Engineer: The target is a bacterial OB-fold domain-containing protein from Comamonadaceae: MLAGGTAFANPAHAPAAAAAPGGYAGPSSVPVSTVRQLLDSGRDDQQVRLQGRIVSHDGGKHYTFADDSGRIPVEIKARHFPPGRTVGAEQRVELHGEFEKGRHKTEVEVERLVVLN

The starting antibody Fv has a heavy chain (HC) and a light chain (LC), each numbered sequentially: VH: EVQLQESGPSLVKPSQTLSLTCSVTGDSITNNGASWIRKFPGNKLEYMGYIYDDEFIEYHPSLKSRISITRDTSKNQYYLQLNSVTTEDTATYYCARDGFKYWGQGTSVTVSS VL: DIVLTQSPATLSVTPGDSVSLSCRASQSVDNSLHWYQQKSHESPRLLIKYASQSVSGIPSRFSGSGSGTDFTLSINSVETEDFGMYFCQQLFKEPLTFGGGTKLEIK

Modelled complex:
């Protein structure tokens, strides 16, 4: 019997979890995806969690994020970078944000950046 | 329904450039990236590269010095160029989209003098 | 590059048999592994995505399992139309790579 709710994706692509309201910064129920998975199967407005590196600054608030499976444009506002700490291209990060797939762009709008060890 | 069709010459001489086209119907190529794949005699498949929605390209490292993947969104087509071909480039060439769900029928290319 | 080793190279079976095809990766690819069928004179056909996910239009007798380095494609009760080549592919790390294939043939 299907549980309540409107959609379950298959097990490897759990349904996109709603973004946590009100600035919650603790652990996330959003599963980690690869860039390839997101490009292949991501839905517009899907909440995503990516692990990899910010490999270039492309002007303004636009950057390129990469993991081993691929690359994706990301938008990161200055406030999401840790204050007083430089995030370089070799620094592993975890990005939390919203996948944007539309007529003119495919990117992740970053809502939170976590520096990983 | 997304459909892909590869086209180009079936015979290319060594040292020439192989140029192939992948024509897409049923969806805009601005909506997803695409891959080029080839199958050698003996059933060996090789991923050649991937072109992203923003036209960034990943090339297989073994091909990087002589491969070019491009697209034309107004024609809804992808292109493959492979320079300086040898008989070892004899293969069936495919394009694929949407996480390798949709493939063209393939186009057979022989490199021979 | 991540090497995918498929075994056996050839598998001879009678229609109605159930079979398992193996794909082993040289390093972990998590669940980022696809399975394909390719019959003579046809393009590859995606059977299973991301190790175990079903694909629309694929008969339910095809299933996938495994994660990390060891993956299995299972075919319950092989049909005559199932004979042909089977390939695995990793999508975890560029360059994406394919296995060498398993030929499923009639005994």
């Amino acid at each position: 019997m299907l549980a309540g709710g409107t959609a379950f994706a298959n097990p490897a692509h759990a349904p996109a979890a709603a973004a946590a309201p009100g600035g919650y910064a603790g652990p996330s129920s959003v599963p980690v995806s690869t860039v390839r998975q997101l490009l292949d199967s991501g839905r517009d407005d899907q909440q995503v969690r990516l692990q990899g590196r910010i490999v270039s600054h492309d002007g303004g608030k636009h950057y390129t994020f990469a993991d081993d499976s691929g690359r994706i444009p990301v938008e990161i506002k200055a406030r999401h970078f840790p204050p007083g700490r430089t995030v370089g291209a070799e620094q592993r990060v975890e990005l939390h944000g919203e996948f944007e797939k539309g007529r003119h762009k495919t990117e992740v709008e970053v809502e939170r950046l976590v520096v990983l060890n | 329904e997304v459909q892909l069709q590869e086209s180009g010459p079936s015979l290319v001489k060594p040292s020439q450039t192989l140029s192939l086209t992948c024509s897409v119907t049923g969806d805009s190529i601005t909506n997803n990236g695409a891959s080029w794949i080839r199958k050698f005699p003996g059933n060996k498949l090789e991923y050649m590269g991937y072109i992203y929605d923003d036209e960034f390209i990943e090339y297989h490292p073994s091909l990087k010095s002589r491969i070019s993947i491009t697209r034309d969104t107004s024609k809804n087509q992808y292109y493959l160029q492979l320079n300086s071909v040898t008989t070892e480039d004899t293969a069936t060439y495919y394009c694929a989209r949407d996480g390798f769900k949709y493939w063209g029928q393939g186009t057979s290319v022989t490199v021979s003098s | 590059d991540i090497v995918l080793t498929q075994s056996p190279a050839t598998l001879s079976v009678t229609p109605g048999d159930s079979v398992s095809l193996s794909c082993r990766a040289s390093q972990s690819v998590d669940n980022s592994l696809h399975w394909y069928q390719q019959k003579s004179h046809e393009s590859p056909r995606l059977l299973i995505k991301y190790a175990s996910q079903s694909v629309s239009g694929i008969p339910s007798r095809f299933s996938g399992s495994g994660s990390g380095t060891d993956f299995t494609l299972s075919i319950n009760s092989v049909e005559t139309e199932d004979f042909g080549m089977y390939f695995c592919q990793q999508l975890f790390k560029e360059p994406l790579t394919f296995g060498g294939g398993t030929k499923l043939e009639i005994k």

Analyst: All structures and binding effects discussed here are predicted, not measured.

Engineer: What does the first trial, HC N32R in CDR-H1, do?

Analyst: It gives a large predicted loss against the starting design. The asparagine hydrogen-bonds to target K101, whereas the arginine variant cannot be placed reliably on the target. A longer, positive side chain may be hard to fit beside that lysine in this pose.

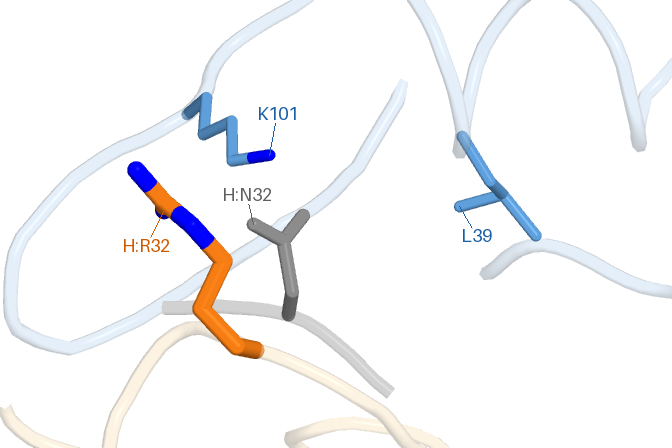
HC N32R is overlaid on the starting pose, with the old side chain gray, the new one orange and target L39 and K101 blue. The close-ups each come from a single predicted structure, whose polar contacts are dashed; some don't hold up in repeat predictions, and the text doesn't count them.

Engineer: How about HC N31S, HC N32R and HC Y52F together?

Analyst: That is also a large predicted loss, so the starting design remains the current lead. In it, HC N31 grazes target K101 and HC N32 bonds to it. HC Y52, in CDR-H2, rests against target L39 and R71 and hydrogen-bonds to the R71 backbone, which a phenylalanine side chain cannot do. The variant's pose is uncertain, and the edits' effects cannot be separated.

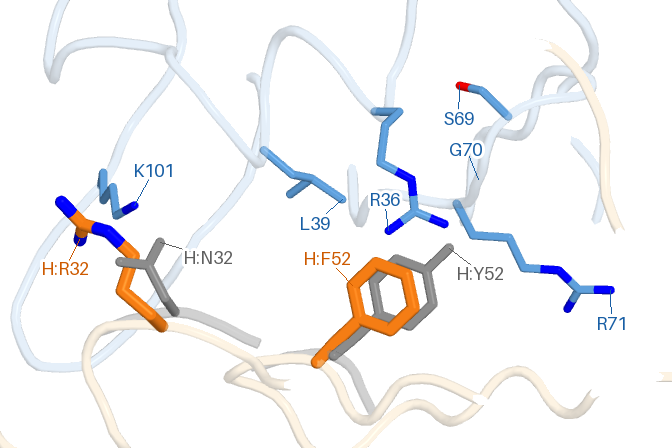
HC Y52F and HC N32R are overlaid on the starting pose near target L39, R71 and K101.

Engineer: What happens with HC E58K, HC G99R and LC E94N?

Analyst: A large predicted loss follows. Beforehand, HC E58 in CDR-H2 has no stable contact, and HC G99 in CDR-H3 brushes target D40. LC E94 in CDR-L3 forms a salt bridge with target R36 and a backbone-to-backbone hydrogen bond with target D68. No dependable pose emerges afterward. Losing the salt bridge or crowding the glycine's site could each contribute.

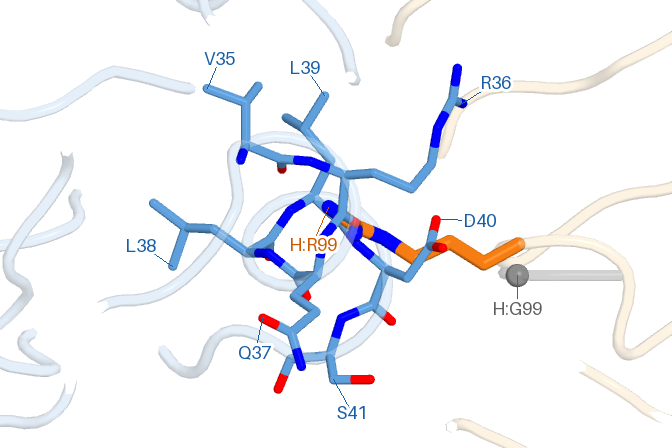
HC G99R is overlaid on the starting pose beside target R36, Q37 and D40.

Engineer: And HC N31S with HC D54M and LC N31V?

Analyst: This is a predicted gain, and it becomes the current lead. HC S31 grazes target K101 as the asparagine did. HC M54 in CDR-H2 and LC V31 in CDR-L1 give up faint contacts with target P73 and Q37, respectively.

The pose also shifts. HC Y47 gains a hydrogen bond to target R36, HC Y52 moves its packing and hydrogen bonding from target R71 to T106, and HC N32 loses its bond to target K101. The benefit may come from this resettling, but no single edit can be credited.

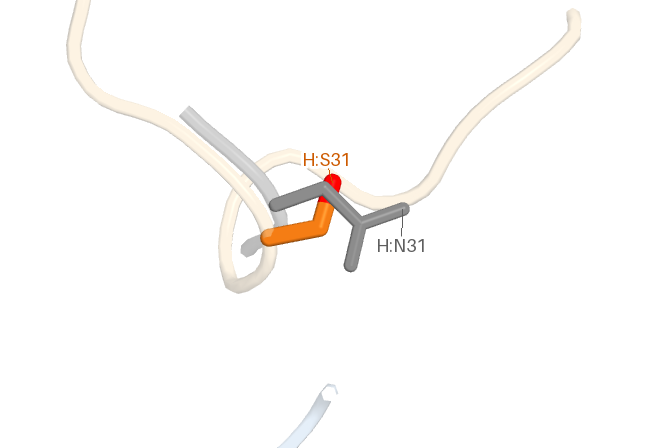
HC N31S is shown with no target residue close enough to draw.

Engineer: What does HC N32R do on this background?

Analyst: Here it brings a predicted gain and is carried forward. The asparagine only skims target L39 and K101. Arginine hydrogen-bonds to the backbone of target L39, D40 and G42 and lies against D40, S41 and K101, despite the lysine's like charge. HC D53 gains a salt bridge to target K101 and a hydrogen bond to T106, while HC Y52 loses its hold on that threonine. HC M54 settles against target P73.

Arginine suits the end of a helix, where exposed backbone carbonyls can accept several hydrogen bonds. Since the same edit hurts the starting design, the shifted pose probably makes this site accessible.

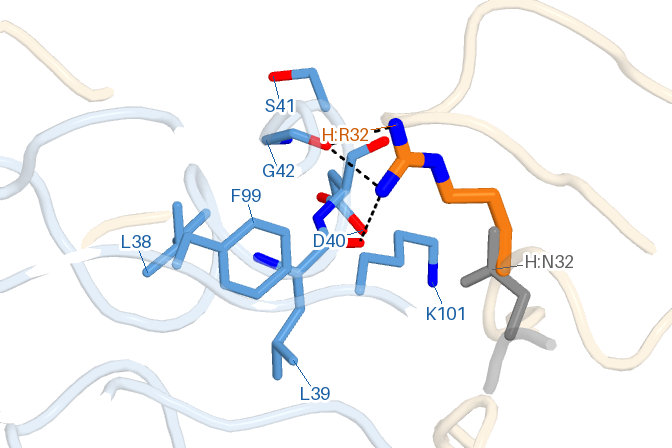
HC N32R is shown with target L39, D40, S41, G42 and K101.

Engineer: How does LC S52Q in CDR-L2 fare?

Analyst: Predicted binding is essentially unchanged, and the edit is not kept. Neither serine nor glutamine makes a lasting contact with the target.

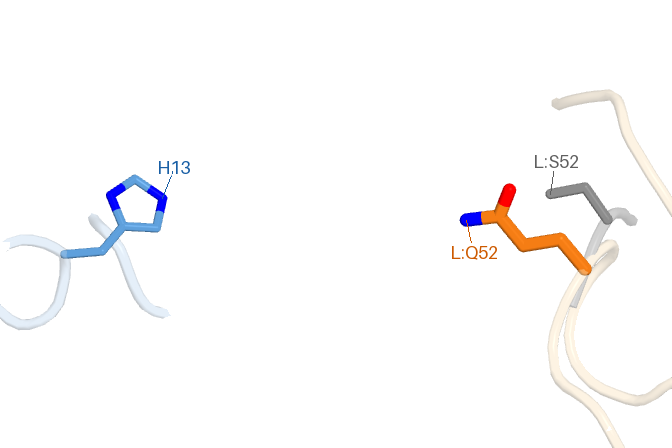
LC S52Q is shown with target H13.

Engineer: What about HC G99Y?

Analyst: The predicted loss is large. Glycine just reaches target D40, and with tyrosine the complex has no reliable arrangement. The site may lack room for a ring, or the loop may need glycine's backbone flexibility.

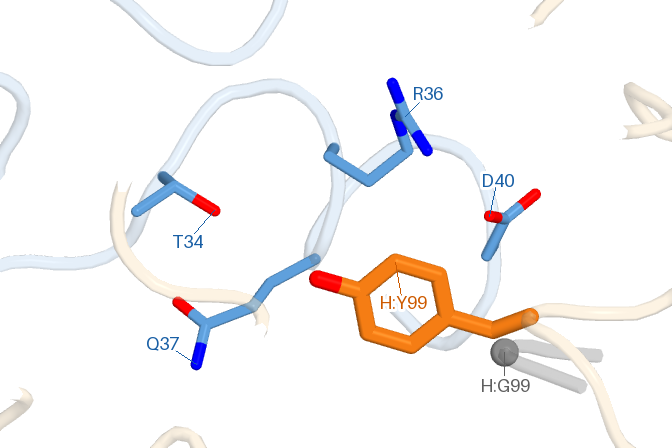
HC G99Y is shown among target T34, R36, Q37 and D40.

Engineer: What comes of HC E55R in CDR-H2?

Analyst: It yields a predicted gain and joins the current lead. Glutamate has no stable contact, and arginine only brushes target P73. HC Y52 regains packing against target T106, while HC D53 loses its bonds to target K101 and T106, and HC M54 leaves target P73. These contacts do not readily explain the gain.

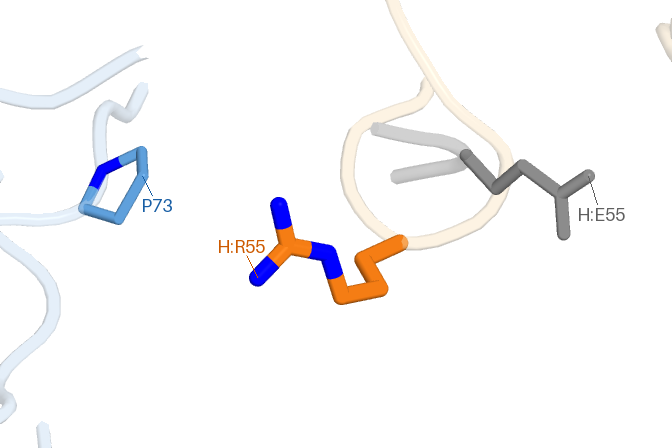
HC E55R is shown beside target P73.

Engineer: And LC F92Q in CDR-L3?

Analyst: The prediction stays about level, so the current lead stands. Phenylalanine lightly touches target D68 and S69, and glutamine does the same while also grazing target T34. The ring seems to add little here.

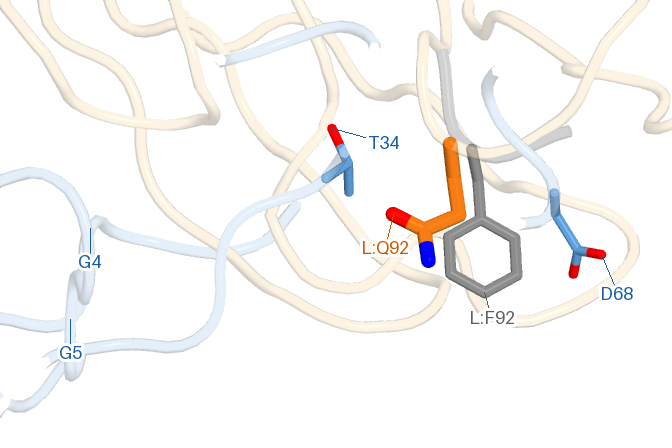
LC F92Q is shown with target G4, G5, T34 and D68.

Engineer: What is the effect of HC I57P in CDR-H2?

Analyst: There is no appreciable predicted change, and isoleucine stays. Both residues hydrogen-bond to target R71 through their own backbone, which probably explains the tolerance. HC F56 picks up packing against target T64 without evident benefit.

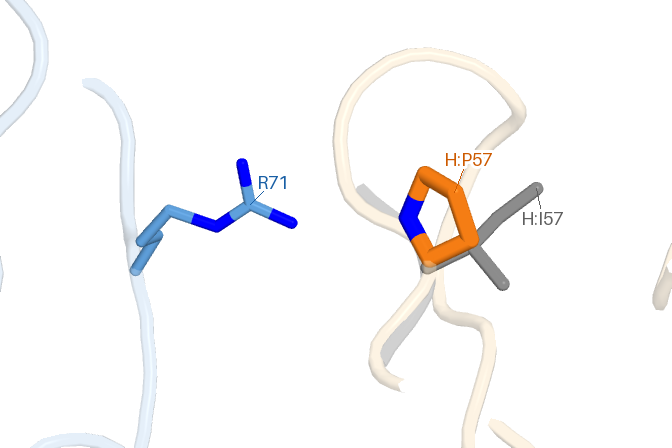
HC I57P is shown next to target R71.

Engineer: Suppose HC Y52F, HC I57P and LC V55L come together?

Analyst: They produce a large predicted loss. In the current lead, HC Y52 sits against target L39 and T106, the HC I57 backbone bonds to target R71, and LC V55 in CDR-L2 has no persistent contact. The variant's placement is too uncertain to give new contacts. Proline is tolerated alone, so the other edits or the combination are the likely cause.

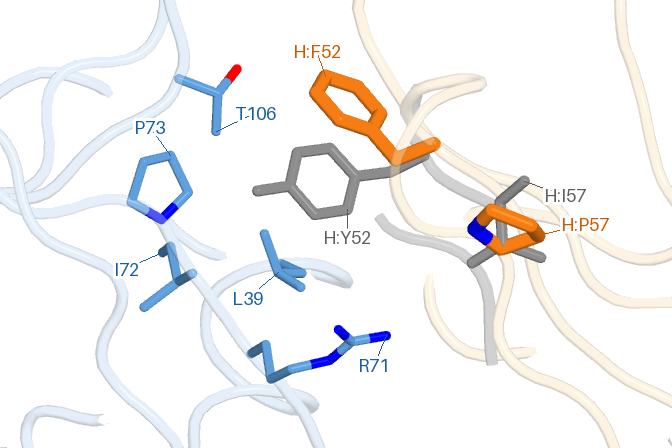
HC Y52F and HC I57P are overlaid on the current lead's pose near target L39, R71 and T106.

Engineer: And HC Y52F alone?

Analyst: That gives a predicted loss, though a smaller one than the triple edit. Phenylalanine keeps the packing against target L39 and T106, so the contacts leave the loss unexplained. The hydroxyl appears to matter even without a steady hydrogen bond to the target, and tyrosine is retained.

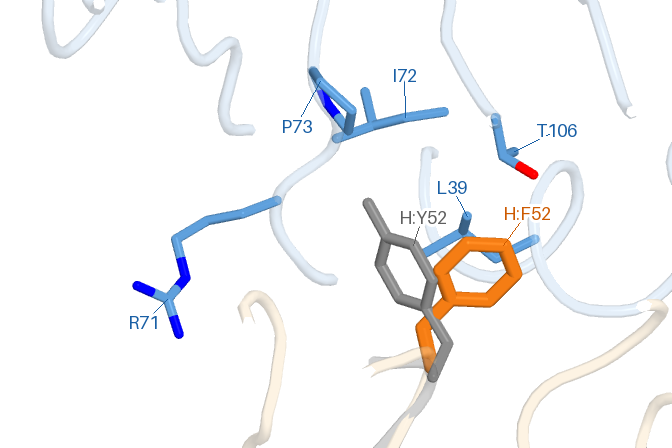
HC Y52F is shown with target L39, R71, P73 and T106.

Engineer: How do HC Y50H, HC G99Y and LC E94D do?

Analyst: Together they cause a large predicted loss. Before the edits, HC Y50 in CDR-H2 leans on target R36 and L39, and HC G99 skims target D40. LC E94 pairs with target R36, bonds to the D68 backbone and rests against S69. Afterward there is no trustworthy pose. HC G99Y is very damaging by itself, so this trial cannot tell us the cost of the smaller ring or the shorter acid.

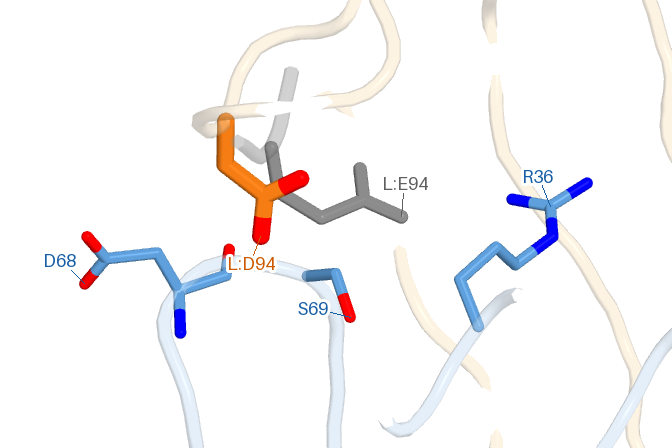
LC E94D is overlaid on the current lead's pose beside target R36, D68 and S69.

Engineer: What about HC G99R with LC D30N and LC L96Y?

Analyst: Again the prediction is a large loss. In the current lead, HC G99 brushes target D40, LC L96 in CDR-L3 brushes target R36, and LC D30 in CDR-L1 has no stable contact. The variant cannot be positioned with confidence. Every trial that puts bulk at HC position 99 fares badly, which suggests crowding, although the arginine is never tried alone.

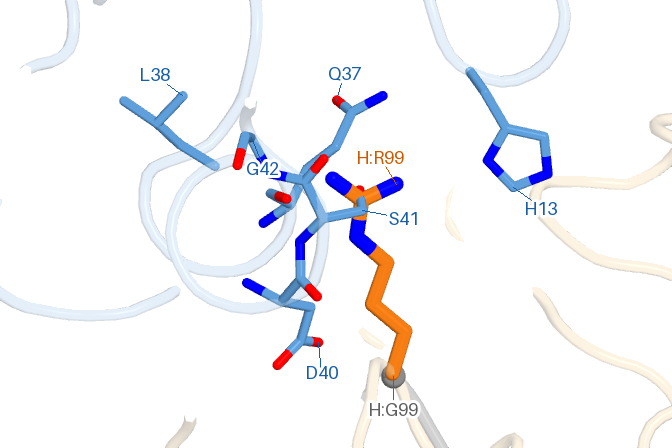
HC G99R is overlaid on the current lead's pose near target Q37, L38, D40 and S41.

Engineer: What does HC F56M in CDR-H2 do?

Analyst: It comes out about even in predicted binding and is not adopted. Phenylalanine covers target R71 and P73. Methionine instead meets target L39, I72, P73 and T106, and HC R55 also settles against that proline. A flexible hydrophobic chain seems able to replace the ring, but touching more residues brings no advantage.

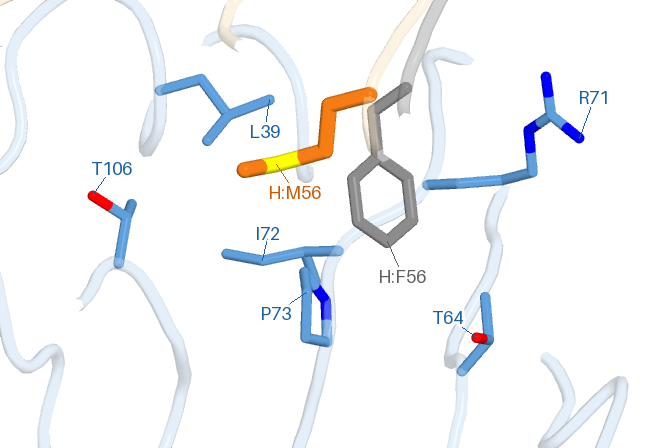
HC F56M is shown among target L39, R71, I72, P73 and T106.

Engineer: And HC F100D in CDR-H3?

Analyst: A large predicted loss results, so phenylalanine stays. Its ring lies against target R36, whereas aspartate makes no lasting contact. HC R32 also loses its bond to the target D40 backbone and its packing against D40 and S41. New packing of HC F56 on target T64 and LC L91 on target R36 does not compensate. An acid might seem a natural partner for arginine, but the ring probably provides a surface for it and supports the surrounding loops.

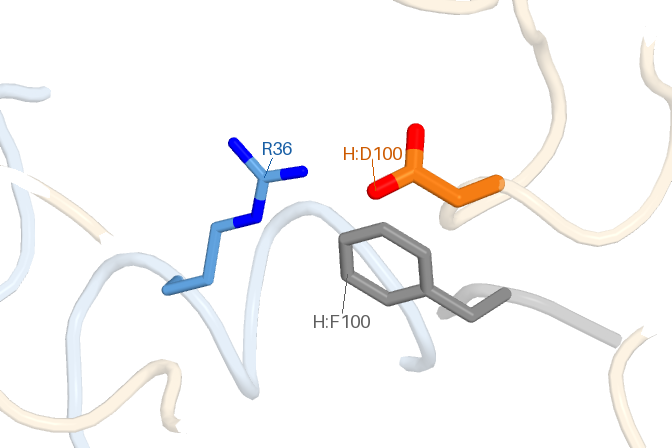
HC F100D is shown with target R36.

Engineer: Which design is best overall?

Analyst: It is the current lead, carrying HC N31S, HC N32R, HC D54M, HC E55R and LC N31V. It shows a large predicted gain over the start, and its interface is modelled with confidence.

Its sequence is: VH: EVQLQESGPSLVKPSQTLSLTCSVTGDSITSRGASWIRKFPGNKLEYMGYIYDMRFIEYHPSLKSRISITRDTSKNQYYLQLNSVTTEDTATYYCARDGFKYWGQGTSVTVSS VL: DIVLTQSPATLSVTPGDSVSLSCRASQSVDVSLHWYQQKSHESPRLLIKYASQSVSGIPSRFSGSGSGTDFTLSINSVETEDFGMYFCQQLFKEPLTFGGGTKLEIK

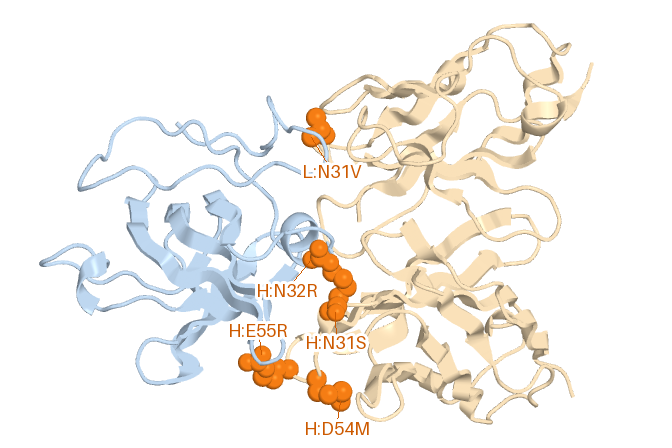
The whole final complex is shown with the target pale blue, the binder pale orange and the side chains that differ from the start as orange spheres.

Engineer: So what does this target want from a binder?

Analyst: The predictions favor a grip on the target helix from R36 to D40. Target R36 takes a salt bridge from LC E94, a hydrogen bond from HC S35 and aromatic packing from HC Y50 and HC F100, though only HC F100 is edited in isolation. At the helix's end, arginine at HC position 32 bonds to the target backbone from L39 to G42, a benefit seen only after the pose shifts.

Alongside, they favor tyrosine at HC position 52 against target L39 and T106, and a hydrophobic residue at HC position 56 near target P73. Target R71 is held by the HC I57 backbone and a salt bridge from HC E58. Arginine is preferred to glutamate at HC position 55, for unclear reasons.

The predictions argue against a bulky side chain at HC G99, an acid in place of HC F100 and removal of the hydroxyl from HC Y52.